# Side-chain edits to a minibinder against a Hymenobacter T9SS sorting domain protein

The starting design was a helical minibinder of 67 residues, for which no reliable placement on the target was found. The target was a T9SS type A sorting domain-containing protein from Hymenobacter, and its sequence may represent a single domain. All structures and outcomes here came from computational prediction, and none was tested experimentally.

Target sequence: MVSGSMSARTALATAAPTASGATKAQAELQLFPNPTTADRIELVLQTASEQPATIRLFDVTGRLMHQETVRLYSGSNQLHLVPAKTLPAGIYQLSVAEFGLSQKLVIK

Starting design: MTIDEFVASLSPENRERFYRAVAKYGKGIDPEELRRAFDERLKNFEEAGLSIEEMLNLQIFFLELLN

Predicted complex (target, then binder):
Amino acid sequence: MVSGSMSARTALATAAPTASGATKAQAELQLFPNPTTADRIELVLQTASEQPATIRLFDVTGRLMHQETVRLYSGSNQLHLVPAKTLPAGIYQLSVAEFGLSQKLVIK
Amino acid sequence: MTIDEFVASLSPENRERFYRAVAKYGKGIDPEELRRAFDERLKNFEEAGLSIEEMLNLQIFFLELLN
Repeated sequence: MVSGSMSARTALATAAPTASGATKAQAELQLFPNPTTADRIELVLQTASEQPATIRLFDVTGRLMHQETVRLYSGSNQLHLVPAKTLPAGIYQLSVAEFGLSQKLVIK
Repeated sequence: MTIDEFVASLSPENRERFYRAVAKYGKGIDPEELRRAFDERLKNFEEAGLSIEEMLNLQIFFLELLN
């Protein structure tokens, strides 16, 4: 009935049914600087909705080097990642699971 | 799981994606070394709890780095 008409445009505080199922979330991921140094792993996630985001970082052997779950708020979310161990120089894959986003991260 | 079991679990479309990537990016590499790299990554991906689709995309990502 109301499934297709709810959107962020309505700023709905009103009688919309409680939407329990998340629709596909839209977000953008930027890594800057990239290449970067191991102590400056910074990213911006832009999203239209408040929800958790699980950030994962893999090295070339597929080892999980860092995982962090954060709460995102609508708009820009700037994050600084501090893996438990300083990452060696190399190429890594950074992903954000809830949005299906991923990017190559280069540590110099 | 082994790379053979992983490939057997893929849809025909995704199996073709994998084989095409191996043919394009794995050329000139000792097949046994390549198999061992796939198996090592699969073990790590399983420990991280990744879905089959995530594992496939990451295996292709790392194959592309060979070039």

Each candidate was made from, and compared with, the working design, meaning the best one up to that point. Target residues are always identified as such, and all others belong to the binder.

## Binder helix 3 and its neighbours

The first candidate, R41P/L58H, was expected to reduce affinity. Neither it nor the starting design docked convincingly, so contacts offered no explanation. Proline lacks the backbone NH that a helix uses for hydrogen bonding and may have disturbed helix 3, but its effect could not be separated from that of the histidine in helix 4.

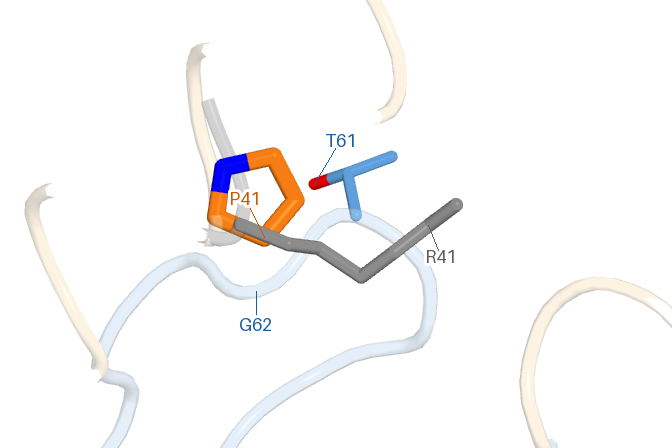
R41P near target T61 and G62, with the old binder overlaid on the new pose; in the close-ups, old side chains are gray, new ones orange and target residues blue. The close-ups each come from a single predicted structure, whose polar contacts are dashed; only those that persist from model to model count as bonds in the text.

With E40T/F62Y, computed binding went down. The edits removed a negative charge from helix 3 and added a hydroxyl to an aromatic ring in helix 4. The placement stayed uncertain, and either could have been responsible.

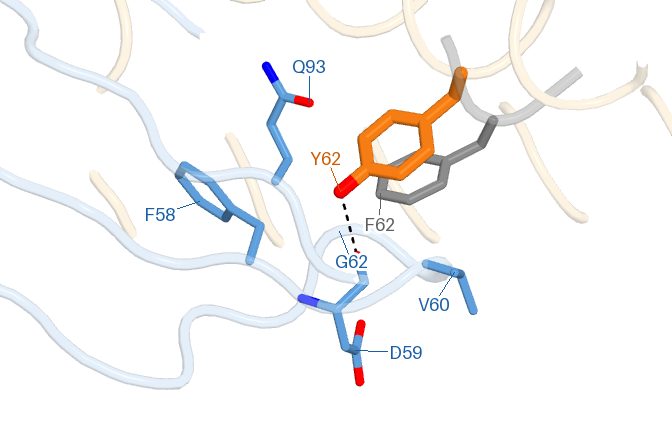
F62Y with target F58, D59, V60, G62 and Q93.

E40A alone was also predicted to reduce affinity. Alanine suits helices, which suggested that the glutamate's charge or length mattered, although there were no dependable contacts to confirm this.

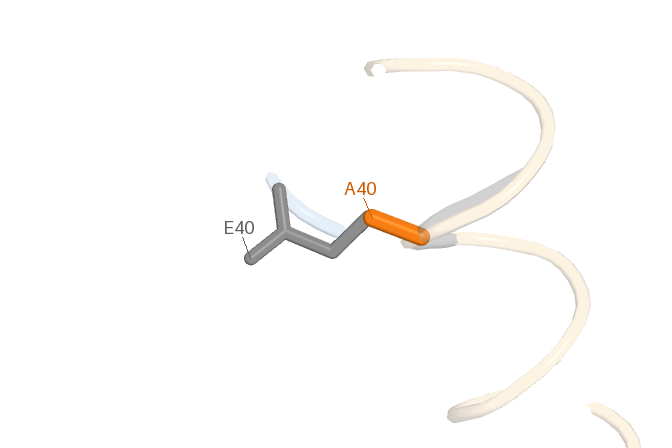
E40A, with the old binder overlaid on the new pose and no target residue near enough to draw.

A48Y left computed binding about level. Exchanging a methyl group in helix 3 for a large aromatic side chain did not settle the binder on the target, and alanine was kept.

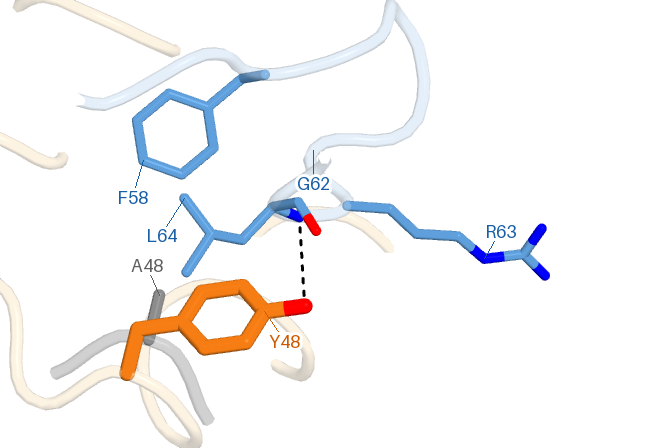
A48Y with target F58, G62, R63 and L64.

Computed binding fell with R41Q. Glutamine can still donate hydrogen bonds but lacks the reach and positive charge of arginine. With the pose unresolved, the cause remained unknown.

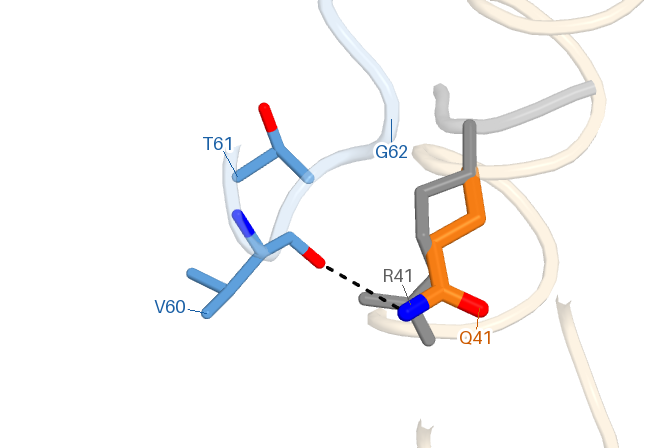
R41Q with target V60, T61 and G62.

R41H/F45Y made little difference to predicted affinity, and again gave no trustworthy pose. Either histidine was an adequate substitute at position 41 or the two helix 3 edits offset each other. The starting design remained the working design.

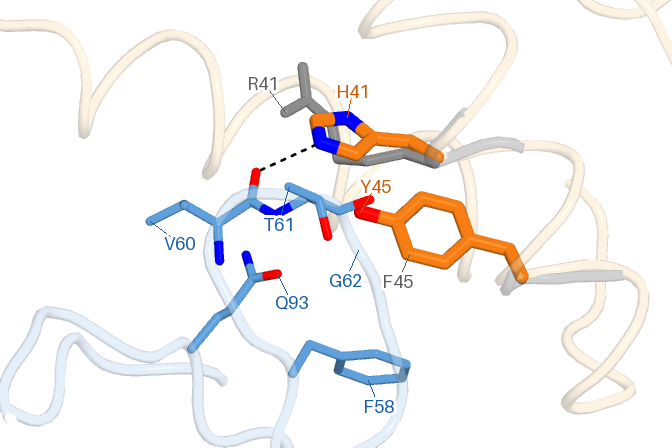
R41H/F45Y with target F58, V60, T61, G62 and Q93, the old binder overlaid on the new pose.

## Helix 4 and the loop before it

Y19E/L58N was expected to enhance affinity, and both edits were carried forward. The binder now took up a defined position, in which N58 of helix 4 formed a hydrogen bond with target Q93, on a strand. An asparagine amide can pair with a glutamine amide, as leucine cannot, making this a plausible source of the gain. E19 in helix 2 had no consistent contact with the target, but an indirect contribution could not be excluded.

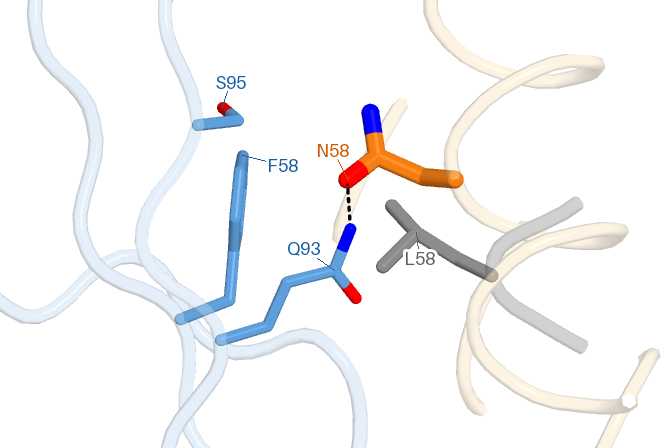
L58N with target F58, Q93 and S95.

For F61I, computed binding was essentially unchanged. Isoleucine rested against target Q93, S102 and Q103 just as phenylalanine had, suggesting that an aromatic ring was dispensable here. The binder shifted, so that A48 left target L64 to pack against target F58 and hydrogen-bond through its backbone to target R56. E54 traded its salt bridge with target R56 for a hydrogen bond to the backbone of target A97, and E40 lost touch with target T61. These changes may have balanced out, and F61 was retained.

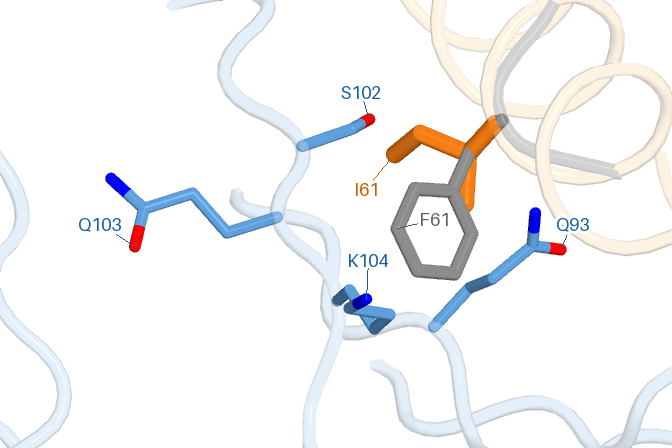
F61I with target Q93, S102, Q103 and K104, the old binder overlaid on the new pose.

N44Q/F61L was expected to reduce affinity sharply, and the defined pose disappeared. N44 had hydrogen-bonded to the backbone of target T61 while lying against target G62 and R63, and an extra methylene could have pushed its amide out of register with that loop. Leucine might also have fitted the strand surface under F61 less well than isoleucine. Neither edit was tested alone.

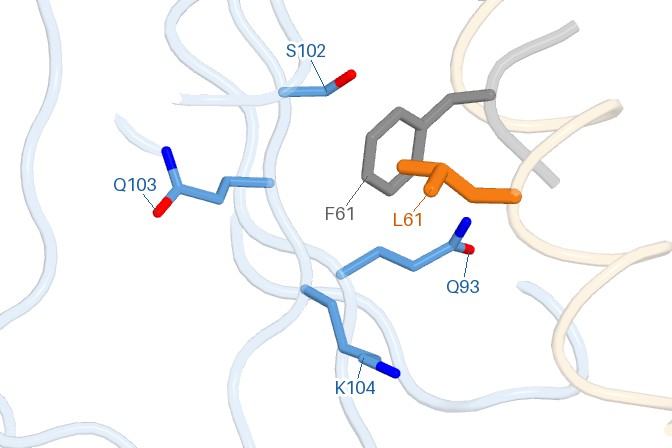
F61L with target Q93, S102, Q103 and K104.

N57D had no appreciable effect on computed binding and was not adopted. The asparagine had only grazed target G100, whereas aspartate formed a salt bridge with target K24. Exposed charge pairs often yield little because both partners are already well solvated by water, which may have applied here.

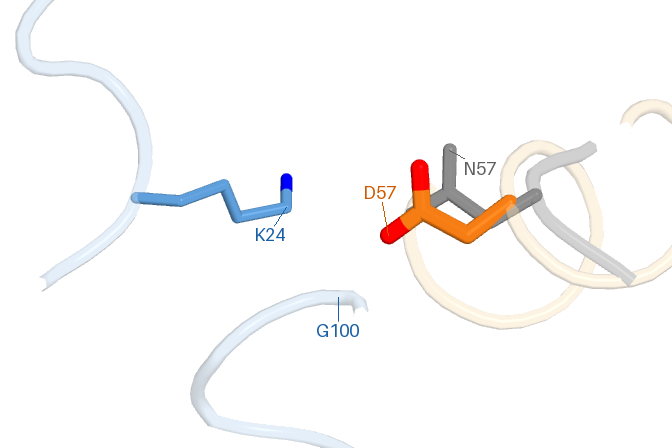
N57D with target K24 and G100.

Computed binding dropped steeply with L50M. From the loop between helices 3 and 4, L50 had nestled against target R56 and F58, but the methionine variant had no reliable pose. Methionine is also hydrophobic, so the compact, branched shape of leucine probably mattered.

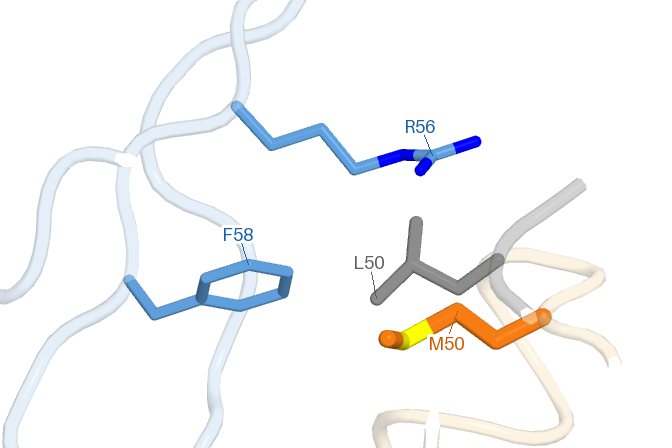
L50M with target R56 and F58.

F61T/F62L was predicted to reduce affinity. The smaller threonine kept contact with target Q93 and S102 but no longer reached target Q103. F62 had merely brushed target V60, whereas leucine packed against target V60 and Q93, and in the shifted pose N58 also leaned on target Q93. Reduced coverage at position 61 may have outweighed this added packing, though the edits were not separated.

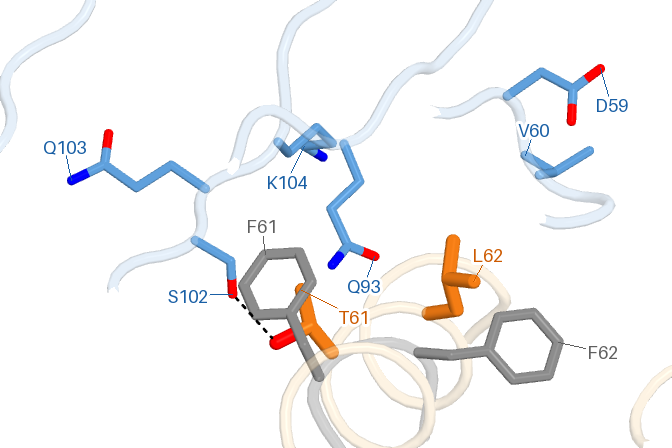
F61T/F62L with target D59, V60, Q93, S102, Q103 and K104.

## The target's D59–L64 loop and adjoining strands

Under E40V/R41E, computed binding went down. E40 had packed against target T61, which the shorter valine scarcely reached. Glutamate at position 41 still touched target T61 but lost arginine's hydrogen bond to the backbone of target V60, as might be expected when a donor gives way to an acceptor. The binder also moved, bringing F62 against target D59, V60 and Q93 and breaking the salt bridge from E54 to target R56. Any of these changes could have contributed.

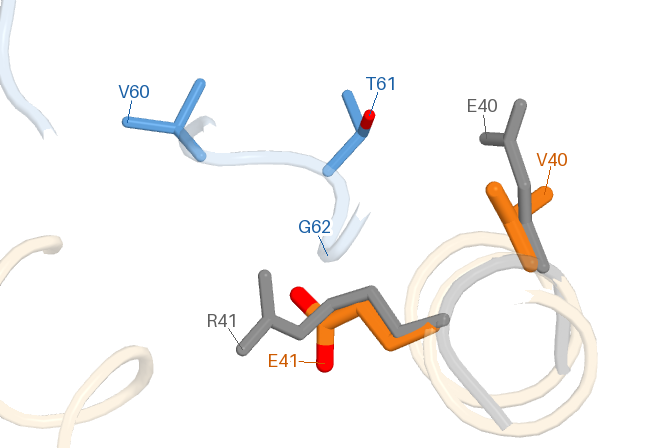
E40V/R41E with target V60, T61 and G62, the old binder overlaid on the new pose.

A large reduction in affinity was expected for E40A/N58L, which no longer docked in a definite way. The edits removed both the side chain that had lain against target T61 and the amide that had bonded to target Q93. This was consistent with an anchoring role for N58, but E40A had already been unfavorable by itself in the starting design.

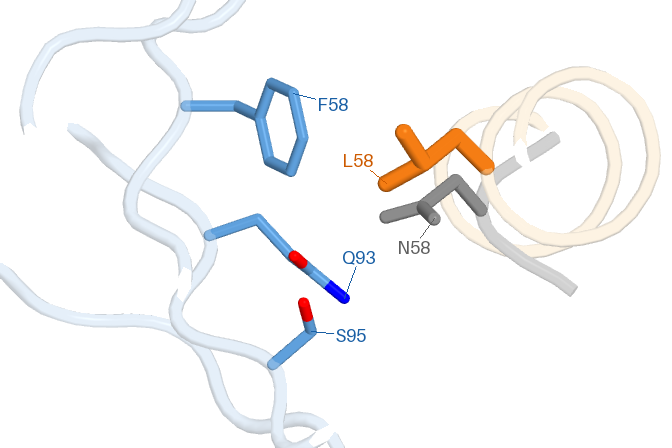
N58L with target F58, Q93 and S95.

L50F sent computed binding down markedly. The packing of L50 against target R56 and F58 gave way to an uncertain placement, even though a ring could in principle stack with either residue. Together with L50M, this suggested a site sensitive to shape, or a binder loop whose conformation depended on leucine.

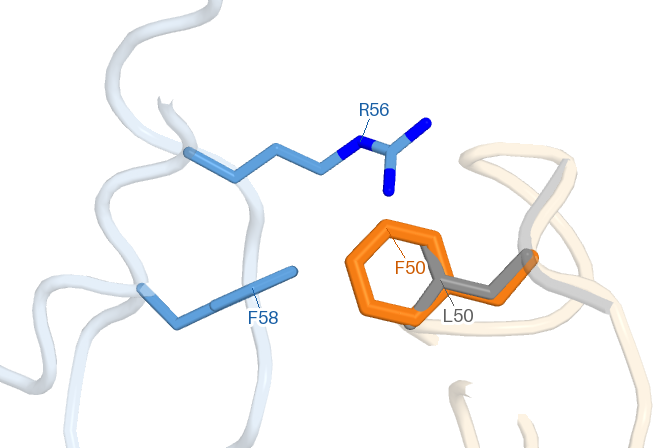
L50F with target R56 and F58, the variant overlaid on the earlier design's pose.

E40D/E54S was expected to lower affinity. Aspartate kept the charge at position 40 but hardly reached target T61, and serine gave up the salt bridge to target R56 without finding a stable partner. A48 also lost contact with target L64. A new salt bridge from E53 to target K24, and new packing of N58 on target Q93 and of L65 on target I91, apparently did not compensate. The loss could not be assigned to either edit.

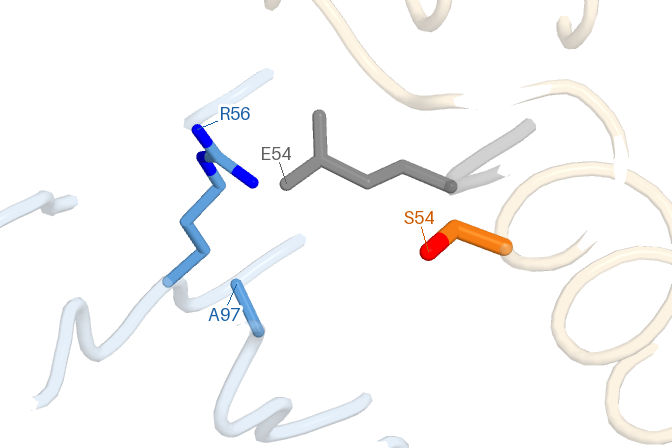
E54S with target R56 and A97.

With F62Q, computed binding went up substantially, and the edit was kept. Where phenylalanine had made only glancing contact with target V60, glutamine packed against it and hydrogen-bonded to both the backbone of target D59 and target Q93. The pose shifted, and L65 came to rest on target I91. A slender, flexible side chain ending in an amide probably linked the target's loop and strand in a way unavailable to phenylalanine, tyrosine or leucine.

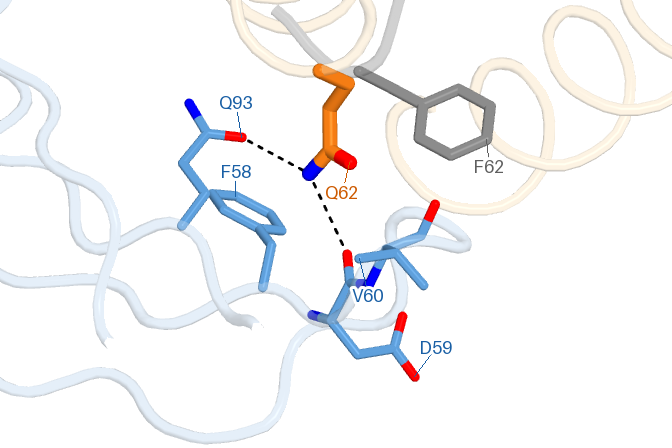
F62Q with target F58, D59, V60 and Q93.

## The interface as a whole

The best design overall carried Y19E/L58N/F62Q. It had a confidently modelled interface, and its predicted binding was far stronger than that of the start.

Final design: MTIDEFVASLSPENRERFERAVAKYGKGIDPEELRRAFDERLKNFEEAGLSIEEMLNNQIFQLELLN

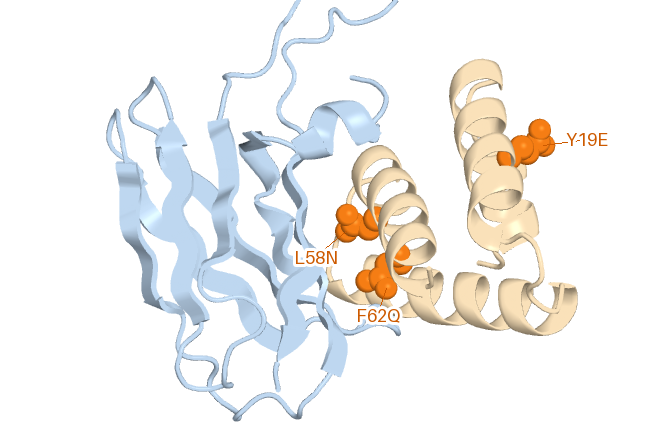
The whole final complex, with the target pale blue, the binder pale orange and the side chains that differ from the start as orange spheres.

On helix 4, the predictions favored neutral amides facing target Q93, namely N58 and Q62, with the strongest evidence for Q62. Beside them, position 61 suited a sizeable hydrophobic side chain, phenylalanine or isoleucine, over target Q93, S102 and Q103. L65 packed against target I91 and K104, and the acidic E54 paired with target R56. In the preceding loop, leucine was strongly preferred at position 50, against target R56 and F58.

On helix 3, the predictions favored keeping the long E40 against target T61, and R41 and N44 as hydrogen-bond partners for the backbone of target V60 and T61, respectively. F45 covered target F58 and G62, and A48 met target L64. Further contacts, from R17 to the backbone of target G4 and from E64 to target M6, were never probed by edits.

The predictions argued against methionine or phenylalanine at position 50 and, less firmly, against shortening E40 or replacing R41 with glutamine. Removing E54 or N58, lengthening N44 and placing threonine at position 61 were disfavored only as parts of paired edits. An added salt bridge to target K24 brought no computed benefit, whereas hydrogen bonds to target Q93 accompanied both predicted gains.